# Changing an antibody against a DUF1579 protein

The starting design is an antibody Fv, modelled against a DUF1579 domain-containing protein from a Gammaproteobacteria bacterium.

Target: MHKTPLLLLATLVLILSSQSCADSSSSLPSSSDGGEETIGDVGMGVIAQQSAGFDIMKKMVGNWEGELTQFTGNVINISSEFRMISGGNTISEKLVEDGVEMLTTYTDYDGELIVKHYCALGTEPVFKVQSVTDNSLSIVVDEAESGYNPEKDNYVNSMTWTINDSDPNQMTVGSTVYMDGELQSQRSIVKRVN

Starting design: VH: QVQLQETGGGLVQPGASMKLSCKASGFTFRYYRTYWVRQRPGQGLEWVAWIYPGINLMDYNDKVKGRATITRDTSSNTAYLQMSSLTSEDTAVYYCARKKGGIDYWGQGTTVTVSS VL: DIVLTQTPLTLPVSPGQRATISCRASQSLLNGKYNSLQWYQQKPGQPPKLLVYWATKLQSGVPARFSGSGSGTDFTLTIHPVEPEDFATYFCQQSLGSKPTFGGGTKLEIK

Co-folded model of the target and the binder:
């Protein structure tokens, strides 16, 4: 019998139904050696290619606390927990702003960073990378993919994380948000905690 | 259908406090700004405060800042306006309203009368 | 605060005619793509009713005889033709930034 266990459609279905039972919380095969480990039903020790944007997100894994200056001038407490999930190809962020919890996902797929934010404004914008440097990532809403426009919708337009050059446990987060057709700017400063 | 209903008006003595309520229905309350706008007898419209309930974001008219507090309860779809140190200048009809583009739905208003 | 000056204070017109109401802002209301200016109608004993938002956008359910125009600091509400139910007070309102303000109102009266 000659079933190819790597049929794209069958592998997708089998992954949804059975793939996770073999996985443990092992470290990613992020080694540059390429040698690996699990054989049988899975692609061999293929080293995942990761985007430069995802590499910035990996530096942010952990817990952060600080303050957000809202566009009204009010200052509120914020916190973020960034966790590696889904076998190392996704980072989740639990963002809390003045007690309001939100989720953002940062998925590395085929060398592209895709970001989706689940906003308390009731919108779920998808973002594309605008720029990456050694210590910063800027993303901007993909309006075509998200289906939003400023005339109808309130949504996060852009975000920029800048990790402090001299202290990687501090970063500044700038954001812009469409609120009733007007683009507003907000800024936070957060420190790694623990 | 979209509805906004104010309660809590009435006669109040100078120096006292008041708390107005705005019950919303027919739309997703947490996704839209709720405004408080007042109108003094024979006069125009004056913005008092607004709140964005889903993200607990708010602002106030400078004339009432320090003695006004806008809050919300998203589980009951209700916004509140509390004001202290009331004077005759606070005598007005108080409207709550929703913003979507402009302020597109208004309650019928509740009357606050501050007199000695 | 952004001051809105409406003119005229009182506008007598006959049904069937054109009414033009002006609103001038103390600073530009243009923010990116949109002018953050609205128009409302208010009849005695009633709450205001939104007519136009973002200077030119007609609110759903508002008759096409209402239109808004202008940009920057100078804005106009036009009613053509004026109908008997249009006699009311009209307010402009700005929403630039976080602190909205209203104009003083224009009373449209039957001539």
């Amino acid at each position: 019998m000659h079933k190819t266990p790597l049929l794209l459609l069958a592998t997708l279905v089998l992954i949804l139904s059975s793939q996770s039972c073999a996985d443990s919380s092992s470290s990613l095969p992020s080694s540059s050696d390429g040698g690996e480990e699990t054989i049988g039903d899975v692609g061999m020790g293929v080293i995942a290619q990761q985007s430069a944007g995802f590499d910035i997100m990996k530096k942010m894994v952990g817990n952060w606390e600080g303050e957000l200056t809202q566009f009204t001038g009010n200052v509120i407490n914020i916190s973020s927990e960034f966790r590696m999930i889904s076998g190392g190809n996704t980072i989740s962020e639990k963002l809390v702003e003045d007690g309001v919890e939100m989720l953002t996902t940062y998925t590395d797929y085929d060398g592209e960073l895709i970001v989706k934010h689940y906003c308390a404004l009731g919108t779920e914008p998808v973002f594309k990378v605008q720029s990456v440097t050694d210590n910063s990532l800027s993303i901007v809403v993909d309006e075509a993919e998200s289906g939003y426009n400023p005339e109808k919708d309130n949504y996060v337009n852009s975000m920029t994380w800048t990790i402090n050059d001299s202290d990687p446990n501090q970063m500044t987060v700038g954001s812009t948000v469409y609120m009733d057709g007007e683009l507003q700017s907000q800024r936070s400063i957060v420190k790694r905690v623990n | 259908q979209v509805q906004l209903q104010e309660t809590g008006g009435g006669l109040v003595q100078p120096g006292a406090s008041m708390k107005l309520s705005c019950k919303a229905s027919g739309f997703t309350f947490r996704y839209y700004r709720t405004y408080w706008v007042r109108q003094r007898p024979g006069q125009g419209l004056e913005w008092v405060a607004w709140i964005y309930p889903g993200i607990n974001l708010m602002d106030y008219n400078d004339k009432v800042k320090g003695r006004a507090t806008i809050t919300r309860d998203t589980s009951s779809n209700t916004a509140y306006l509390q004001m202290s140190s009331l004077t005759s200048e606070d005598t007005a009809v108080y409207y709550c309203a929703r913003k979507k583009g402009g302020i597109d739905y208004w309650g019928q208003g509740t009357t606050v009368t501050v007199s000695s | 605060d952004i001051v809105l000056t409406q003119t005229p204070l009182t506008l007598p017109v006959s049904p069937g005619q054109r009414a033009t109401i002006s609103c001038r802002a103390s600073q530009s209301l243009l923010n990116g793509k949109y002018n953050s200016l609205q128009w409302y109608q208010q009849k005695p004993g009633q709450p205001p009713k939104l007519l136009v938002y973002w200077a030119t956008k007609l609110q759903s359910g508002v008759p096409a005889r209402f239109s808004g125009s202008g940009s920057g600091t100078d804005f106009t509400l036009t009613i053509h033709p004026v109908e008997p139910e249009d006699f009311a007070t009209y307010f402009c309102q700005q929403s630039l930034g976080s602190k909205p303000t209203f104009g003083g109102g224009t009373k449209l009266e039957i001539k």

Numbering runs sequentially along each chain. Binder residues are marked HC (heavy chain) or LC (light chain); unmarked ones are the target's.

HC CDR-H2 lies across Phe71, Thr72, Ala120 and Leu121. Beside this largely nonpolar patch is an acidic one, where HC Arg33 pairs with Asp180 and LC Lys57 with Glu151. All structures and outcomes here are computed, not measured.

## HC glycine 54 to lysine

This CDR-H2 glycine only grazes Val100 and Ala120. The changed design is predicted to bind more tightly and becomes the incumbent. Lysine hydrogen-bonds to the Ala120 backbone and rests against Leu121, probably benefiting from both its polar tip and its greasy stem.

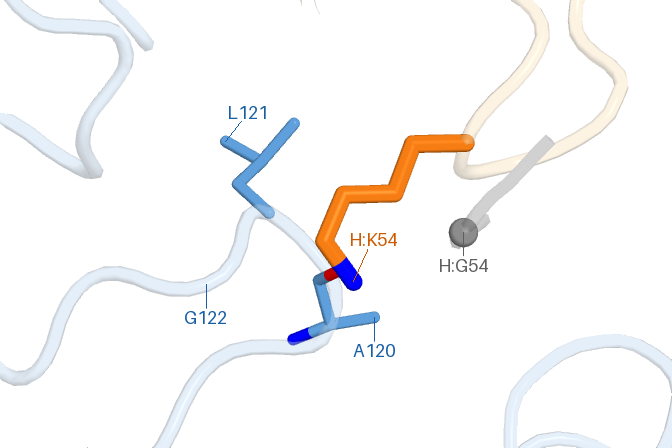
HC glycine 54 to lysine beside Ala120, Leu121 and Gly122, with the old side chain gray, the new orange and target residues blue. In every panel, a dashed line is a polar contact in that particular model; the description keeps to bonds found in a majority of the models.

## HC lysine 54 to leucine, HC lysine 99 to arginine

HC Lys54 holds Ala120 and Leu121, while HC Lys99 pairs with Glu182. The short version: likely no change in binding, so the incumbent stays. Leucine keeps only the Leu121 contact, while arginine engages both Asp180 and Glu182. Loss and gain may cancel.

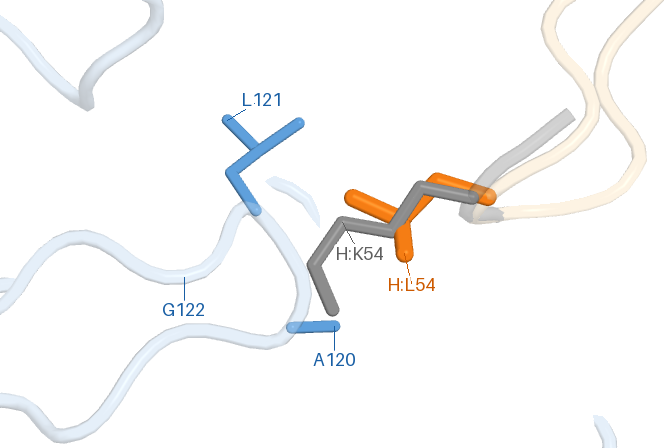
HC lysine 54 to leucine beside Ala120, Leu121 and Gly122.

## HC leucine 57 to glutamine, HC lysine 99 to asparagine

The leucine lies against Gln70, Phe71 and Thr72; the lysine bridges to Glu182. My prediction is that this pair greatly weakens binding. No reliable pose emerges, perhaps because a nonpolar contact and a charge pair disappear together.

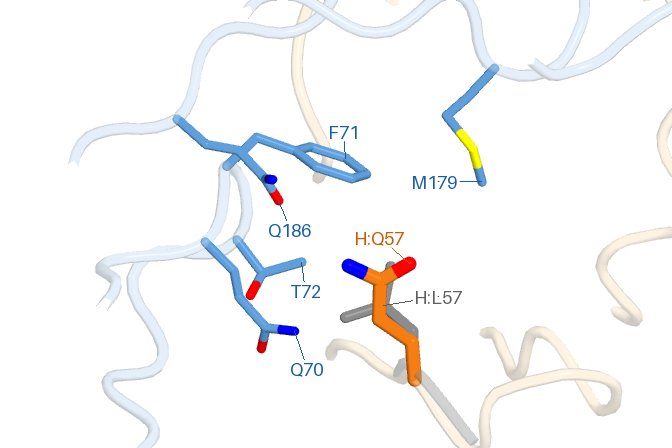
HC leucine 57 to glutamine, overlaid on the earlier pose, with Gln70, Phe71, Thr72, Met179 and Gln186.

## HC tryptophan 50 to glutamine, HC isoleucine 55 to leucine

The tryptophan covers Phe71 and Thr72, and the isoleucine meets Ala120 and Leu121. What this design does to predicted binding is reduce it. Leucine keeps both partners but glutamine holds neither, making the missing ring the likelier cause.

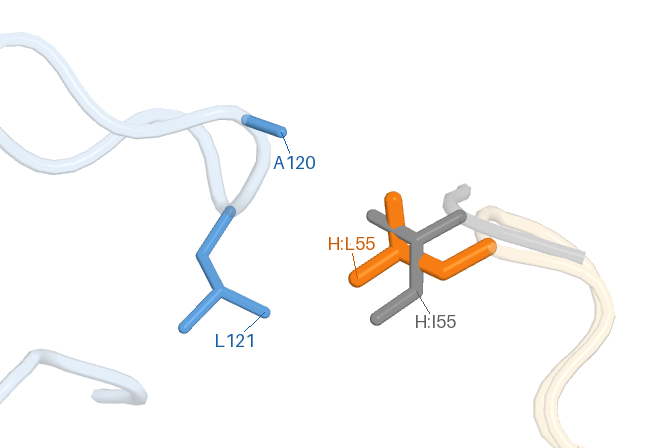
HC isoleucine 55 to leucine beside Ala120 and Leu121.

## HC arginine 33 to valine, LC lysine 57 to asparagine

The arginine forms salt bridges with Asp180 and Glu182, the lysine with Glu151. This design is expected to bind more loosely. Neither replacement keeps a stable contact, suggesting that the acidic patch needs positive partners.

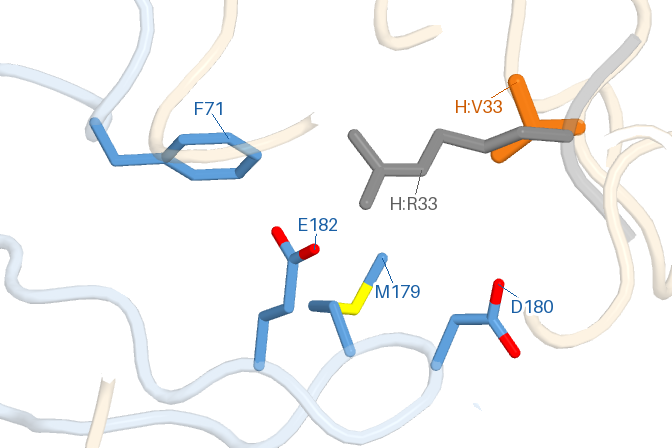
HC arginine 33 to valine with Phe71, Met179, Asp180 and Glu182.

## HC lysine 54 to serine, HC lysine 99 to histidine, LC glycine 97 to threonine

HC Lys54 contacts Ala120 and Leu121, HC Lys99 pairs with Glu182, and LC Gly97 makes a backbone hydrogen bond to Gln184. In short, likely worse binding. Serine keeps Ala120 but loses Leu121, histidine trades the salt bridge for contact with Asp180, and threonine lets go of Gln184. Any of these could contribute.

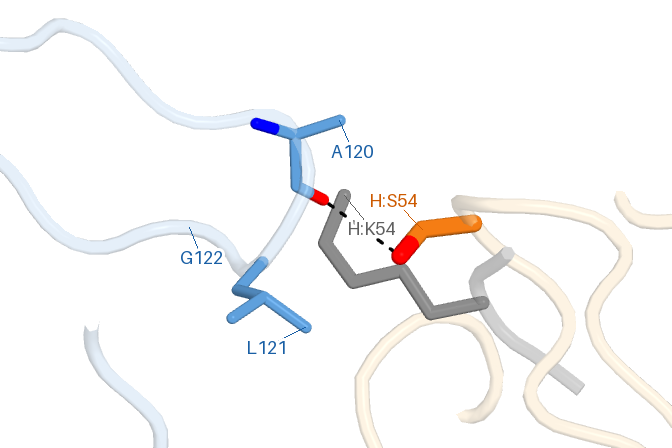
HC lysine 54 to serine beside Ala120, Leu121 and Gly122.

## HC tyrosine 52 to arginine, HC methionine 58 to proline, LC serine 95 to methionine

The tyrosine sits against Leu121 and Met179 and hydrogen-bonds to Asn154. The methionine's backbone bonds to Asn74, and the serine to Glu182. I expect much weaker binding. The model finds no dependable pose, possibly because all three hydrogen bonds are disturbed at once.

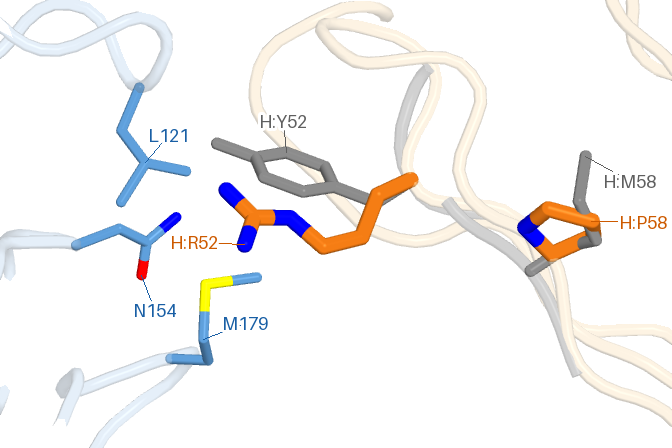
HC tyrosine 52 to arginine and methionine 58 to proline, overlaid on the earlier pose, with Leu121, Asn154 and Met179.

## LC tryptophan 54 to lysine

This CDR-L2 ring spans Glu151, Asp180 and Gly181. Relative to the incumbent, the change reduces modelled binding. Lysine contacts only Gly181, including a backbone hydrogen bond, and both HC salt bridges to Glu182 vanish. Even among acids, a broad ring apparently serves better here than another charge.

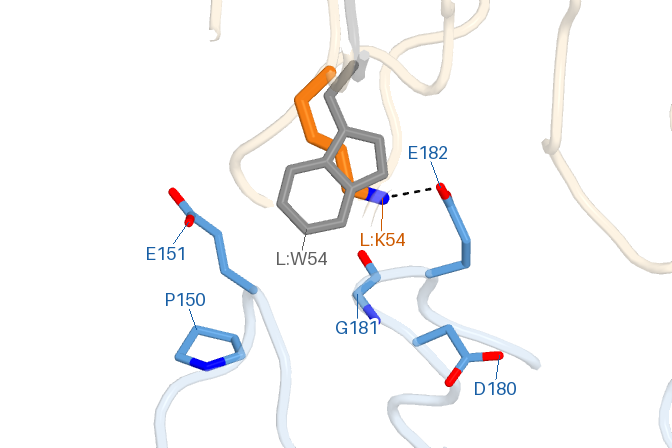
LC tryptophan 54 to lysine with Pro150, Glu151, Asp180, Gly181 and Glu182.

## HC arginine 33 to threonine, HC leucine 57 to lysine

The arginine pairs with Asp180 and Glu182; the leucine touches Gln70, Phe71 and Thr72. The design is predicted to bind far more loosely. It has no trustworthy pose, plausibly because charge leaves the acidic patch and arrives beside nonpolar Phe71.

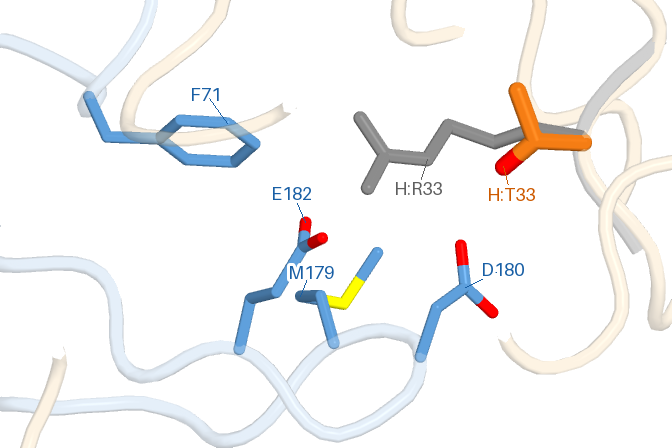
HC arginine 33 to threonine, overlaid on the earlier pose, with Phe71, Met179, Asp180 and Glu182.

## HC lysine 99 to arginine, HC glycine 102 to alanine, LC tyrosine 34 to histidine

The lysine pairs with Glu182, the glycine has no lasting contact, and the tyrosine touches Pro150 and hydrogen-bonds to Glu151. The short version: likely better binding, and all three changes enter the new incumbent.

Arginine bridges to Asp180 and Glu182 and bonds to the Asp180 backbone, while HC Arg33 releases Glu182. Histidine bonds to the Gly181 backbone; alanine makes no steady contact. A closer grip on this loop may explain the gain, though no change can be credited alone.

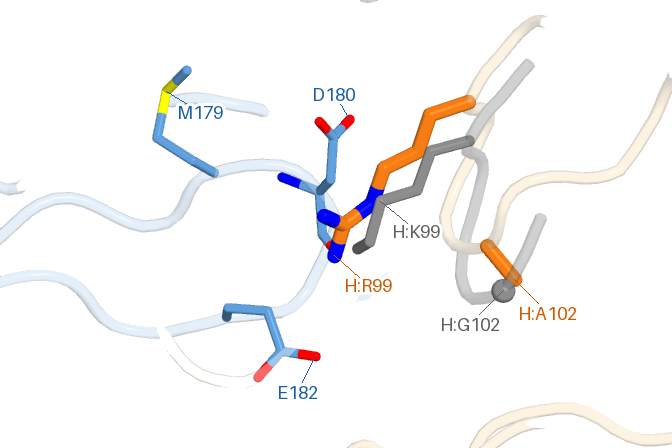
HC lysine 99 to arginine and glycine 102 to alanine with Met179, Asp180 and Glu182.

## HC arginine 33 to methionine

The arginine now pairs only with Asp180. My prediction is that this change weakens binding. Methionine settles against Met179, which seemingly cannot make up for the salt bridge.

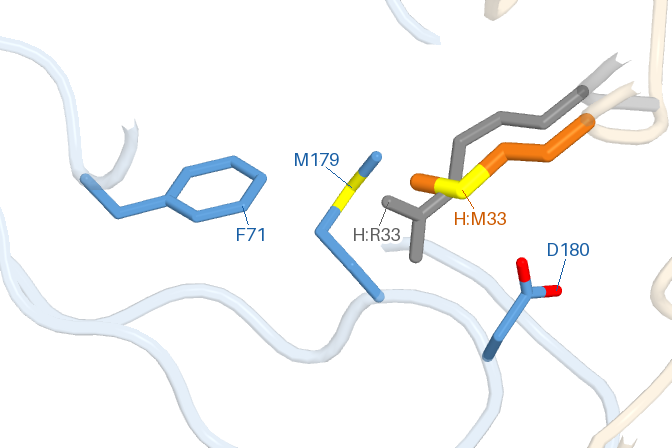
HC arginine 33 to methionine with Phe71, Met179 and Asp180.

## HC arginine 33 to valine

The same Asp180 partner is replaced, and the effect on computed binding is a large reduction. Valine hardly reaches Asp180, and HC Lys54 loses its bond to Ala120. Lacking both charge and length probably costs more than lacking charge alone.

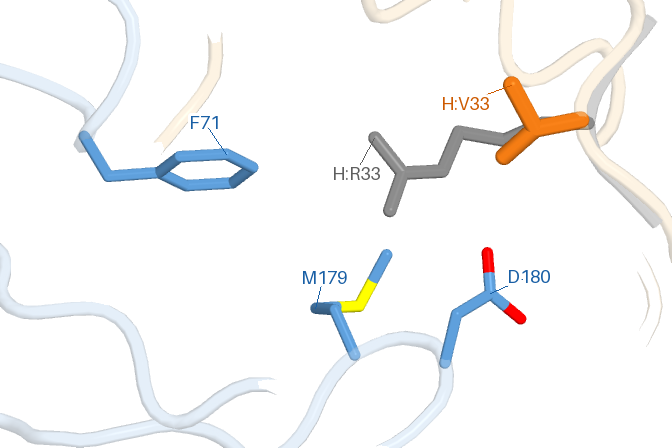
HC arginine 33 to valine with Phe71, Met179 and Asp180.

## HC glycine 101 to aspartate

This CDR-H3 glycine just brushes Asp180. The design is expected to bind much more loosely. Aspartate lands near Glu151 and Asp180, and HC Arg99 loses its Asp180 salt bridge. Repulsion between acids is a likely reason.

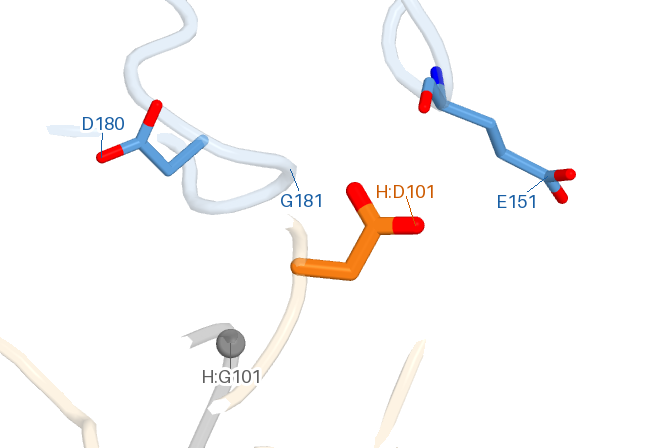
HC glycine 101 to aspartate with Glu151, Asp180 and Gly181.

## HC aspartate 59 to glutamine, LC serine 98 to leucine

Both residues touch Thr72, and the serine also meets Phe71. In brief, likely far worse binding. Glutamine bonds to the Thr72 backbone and leucine keeps both partners, so the contacts do not explain the drop.

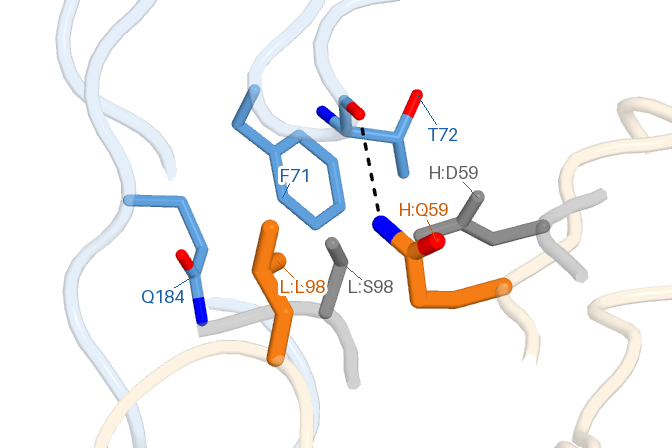
HC aspartate 59 to glutamine and LC serine 98 to leucine with Phe71, Thr72 and Gln184.

## HC leucine 57 to threonine, LC tryptophan 54 to histidine

The leucine rests on Phe71, the tryptophan on Glu151 and Gly181. I predict sharply weaker binding. Threonine loses Phe71, histidine keeps only Glu151, and the CDR-H2 hold on Ala120 and Leu121 loosens. The smaller side chains probably leave both patches underfilled.

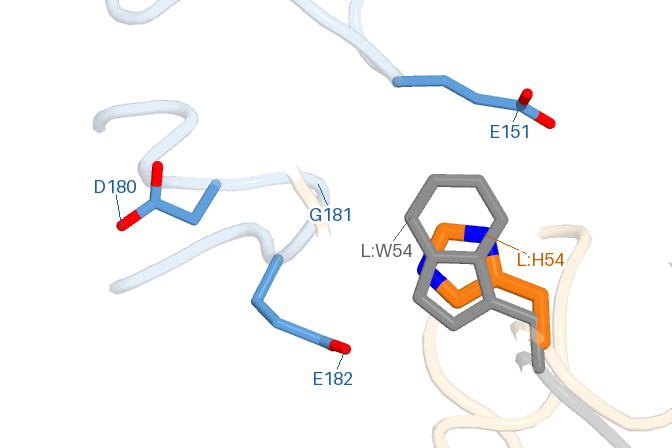
LC tryptophan 54 to histidine with Glu151, Asp180, Gly181 and Glu182.

## HC threonine 34 to isoleucine, LC glycine 32 to alanine

Neither residue touches the target consistently. What this pair does to predicted binding is improve it, and both changes are kept. Alanine meets Leu183, and the HC Gly101 backbone gains a hydrogen bond to Asp180. The new methyl contact may help, though isoleucine, still without a steady contact, could act indirectly.

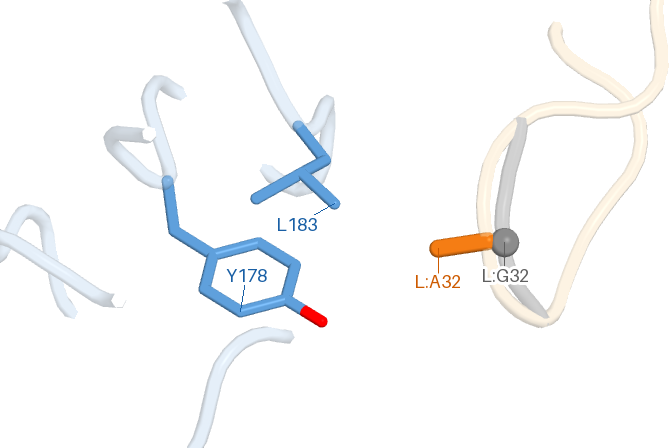
LC glycine 32 to alanine beside Tyr178 and Leu183.

## What the target wants

That design is the best overall, with a confidently modelled interface and far better predicted binding than the start. It carries HC Ile34, Lys54, Arg99 and Ala102, plus LC Ala32 and His34.

Final design: VH: QVQLQETGGGLVQPGASMKLSCKASGFTFRYYRIYWVRQRPGQGLEWVAWIYPKINLMDYNDKVKGRATITRDTSSNTAYLQMSSLTSEDTAVYYCARRKGAIDYWGQGTTVTVSS VL: DIVLTQTPLTLPVSPGQRATISCRASQSLLNAKHNSLQWYQQKPGQPPKLLVYWATKLQSGVPARFSGSGSGTDFTLTIHPVEPEDFATYFCQQSLGSKPTFGGGTKLEIK

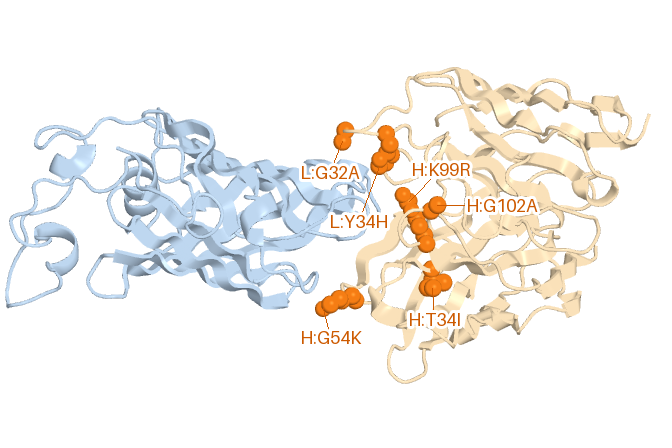
The final complex, with the target pale blue, the binder pale orange and changed side chains as orange spheres.

At the acidic patch, the predictions favor long, positive side chains: HC Arg33 and Arg99 for Asp180, and LC Lys57 for Glu151, with the broad LC Trp54 alongside. LC His34 and little LC Ala32 suit Gly181 and Leu183.

Around Phe71 and Thr72, they favor hydrophobic HC Trp50 and Leu57. Around Leu121, they favor HC Tyr52, Ile55 and Lys54, which also bonds to the Ala120 backbone. Apart from HC Arg33, HC Lys54 and LC Trp54, these preferences rest on grouped changes and modelled contacts.

The predictions argue against neutralizing HC Arg33, putting an acid at HC 101, shrinking the aromatic rings at HC 50 and LC 54, or making HC 57 polar.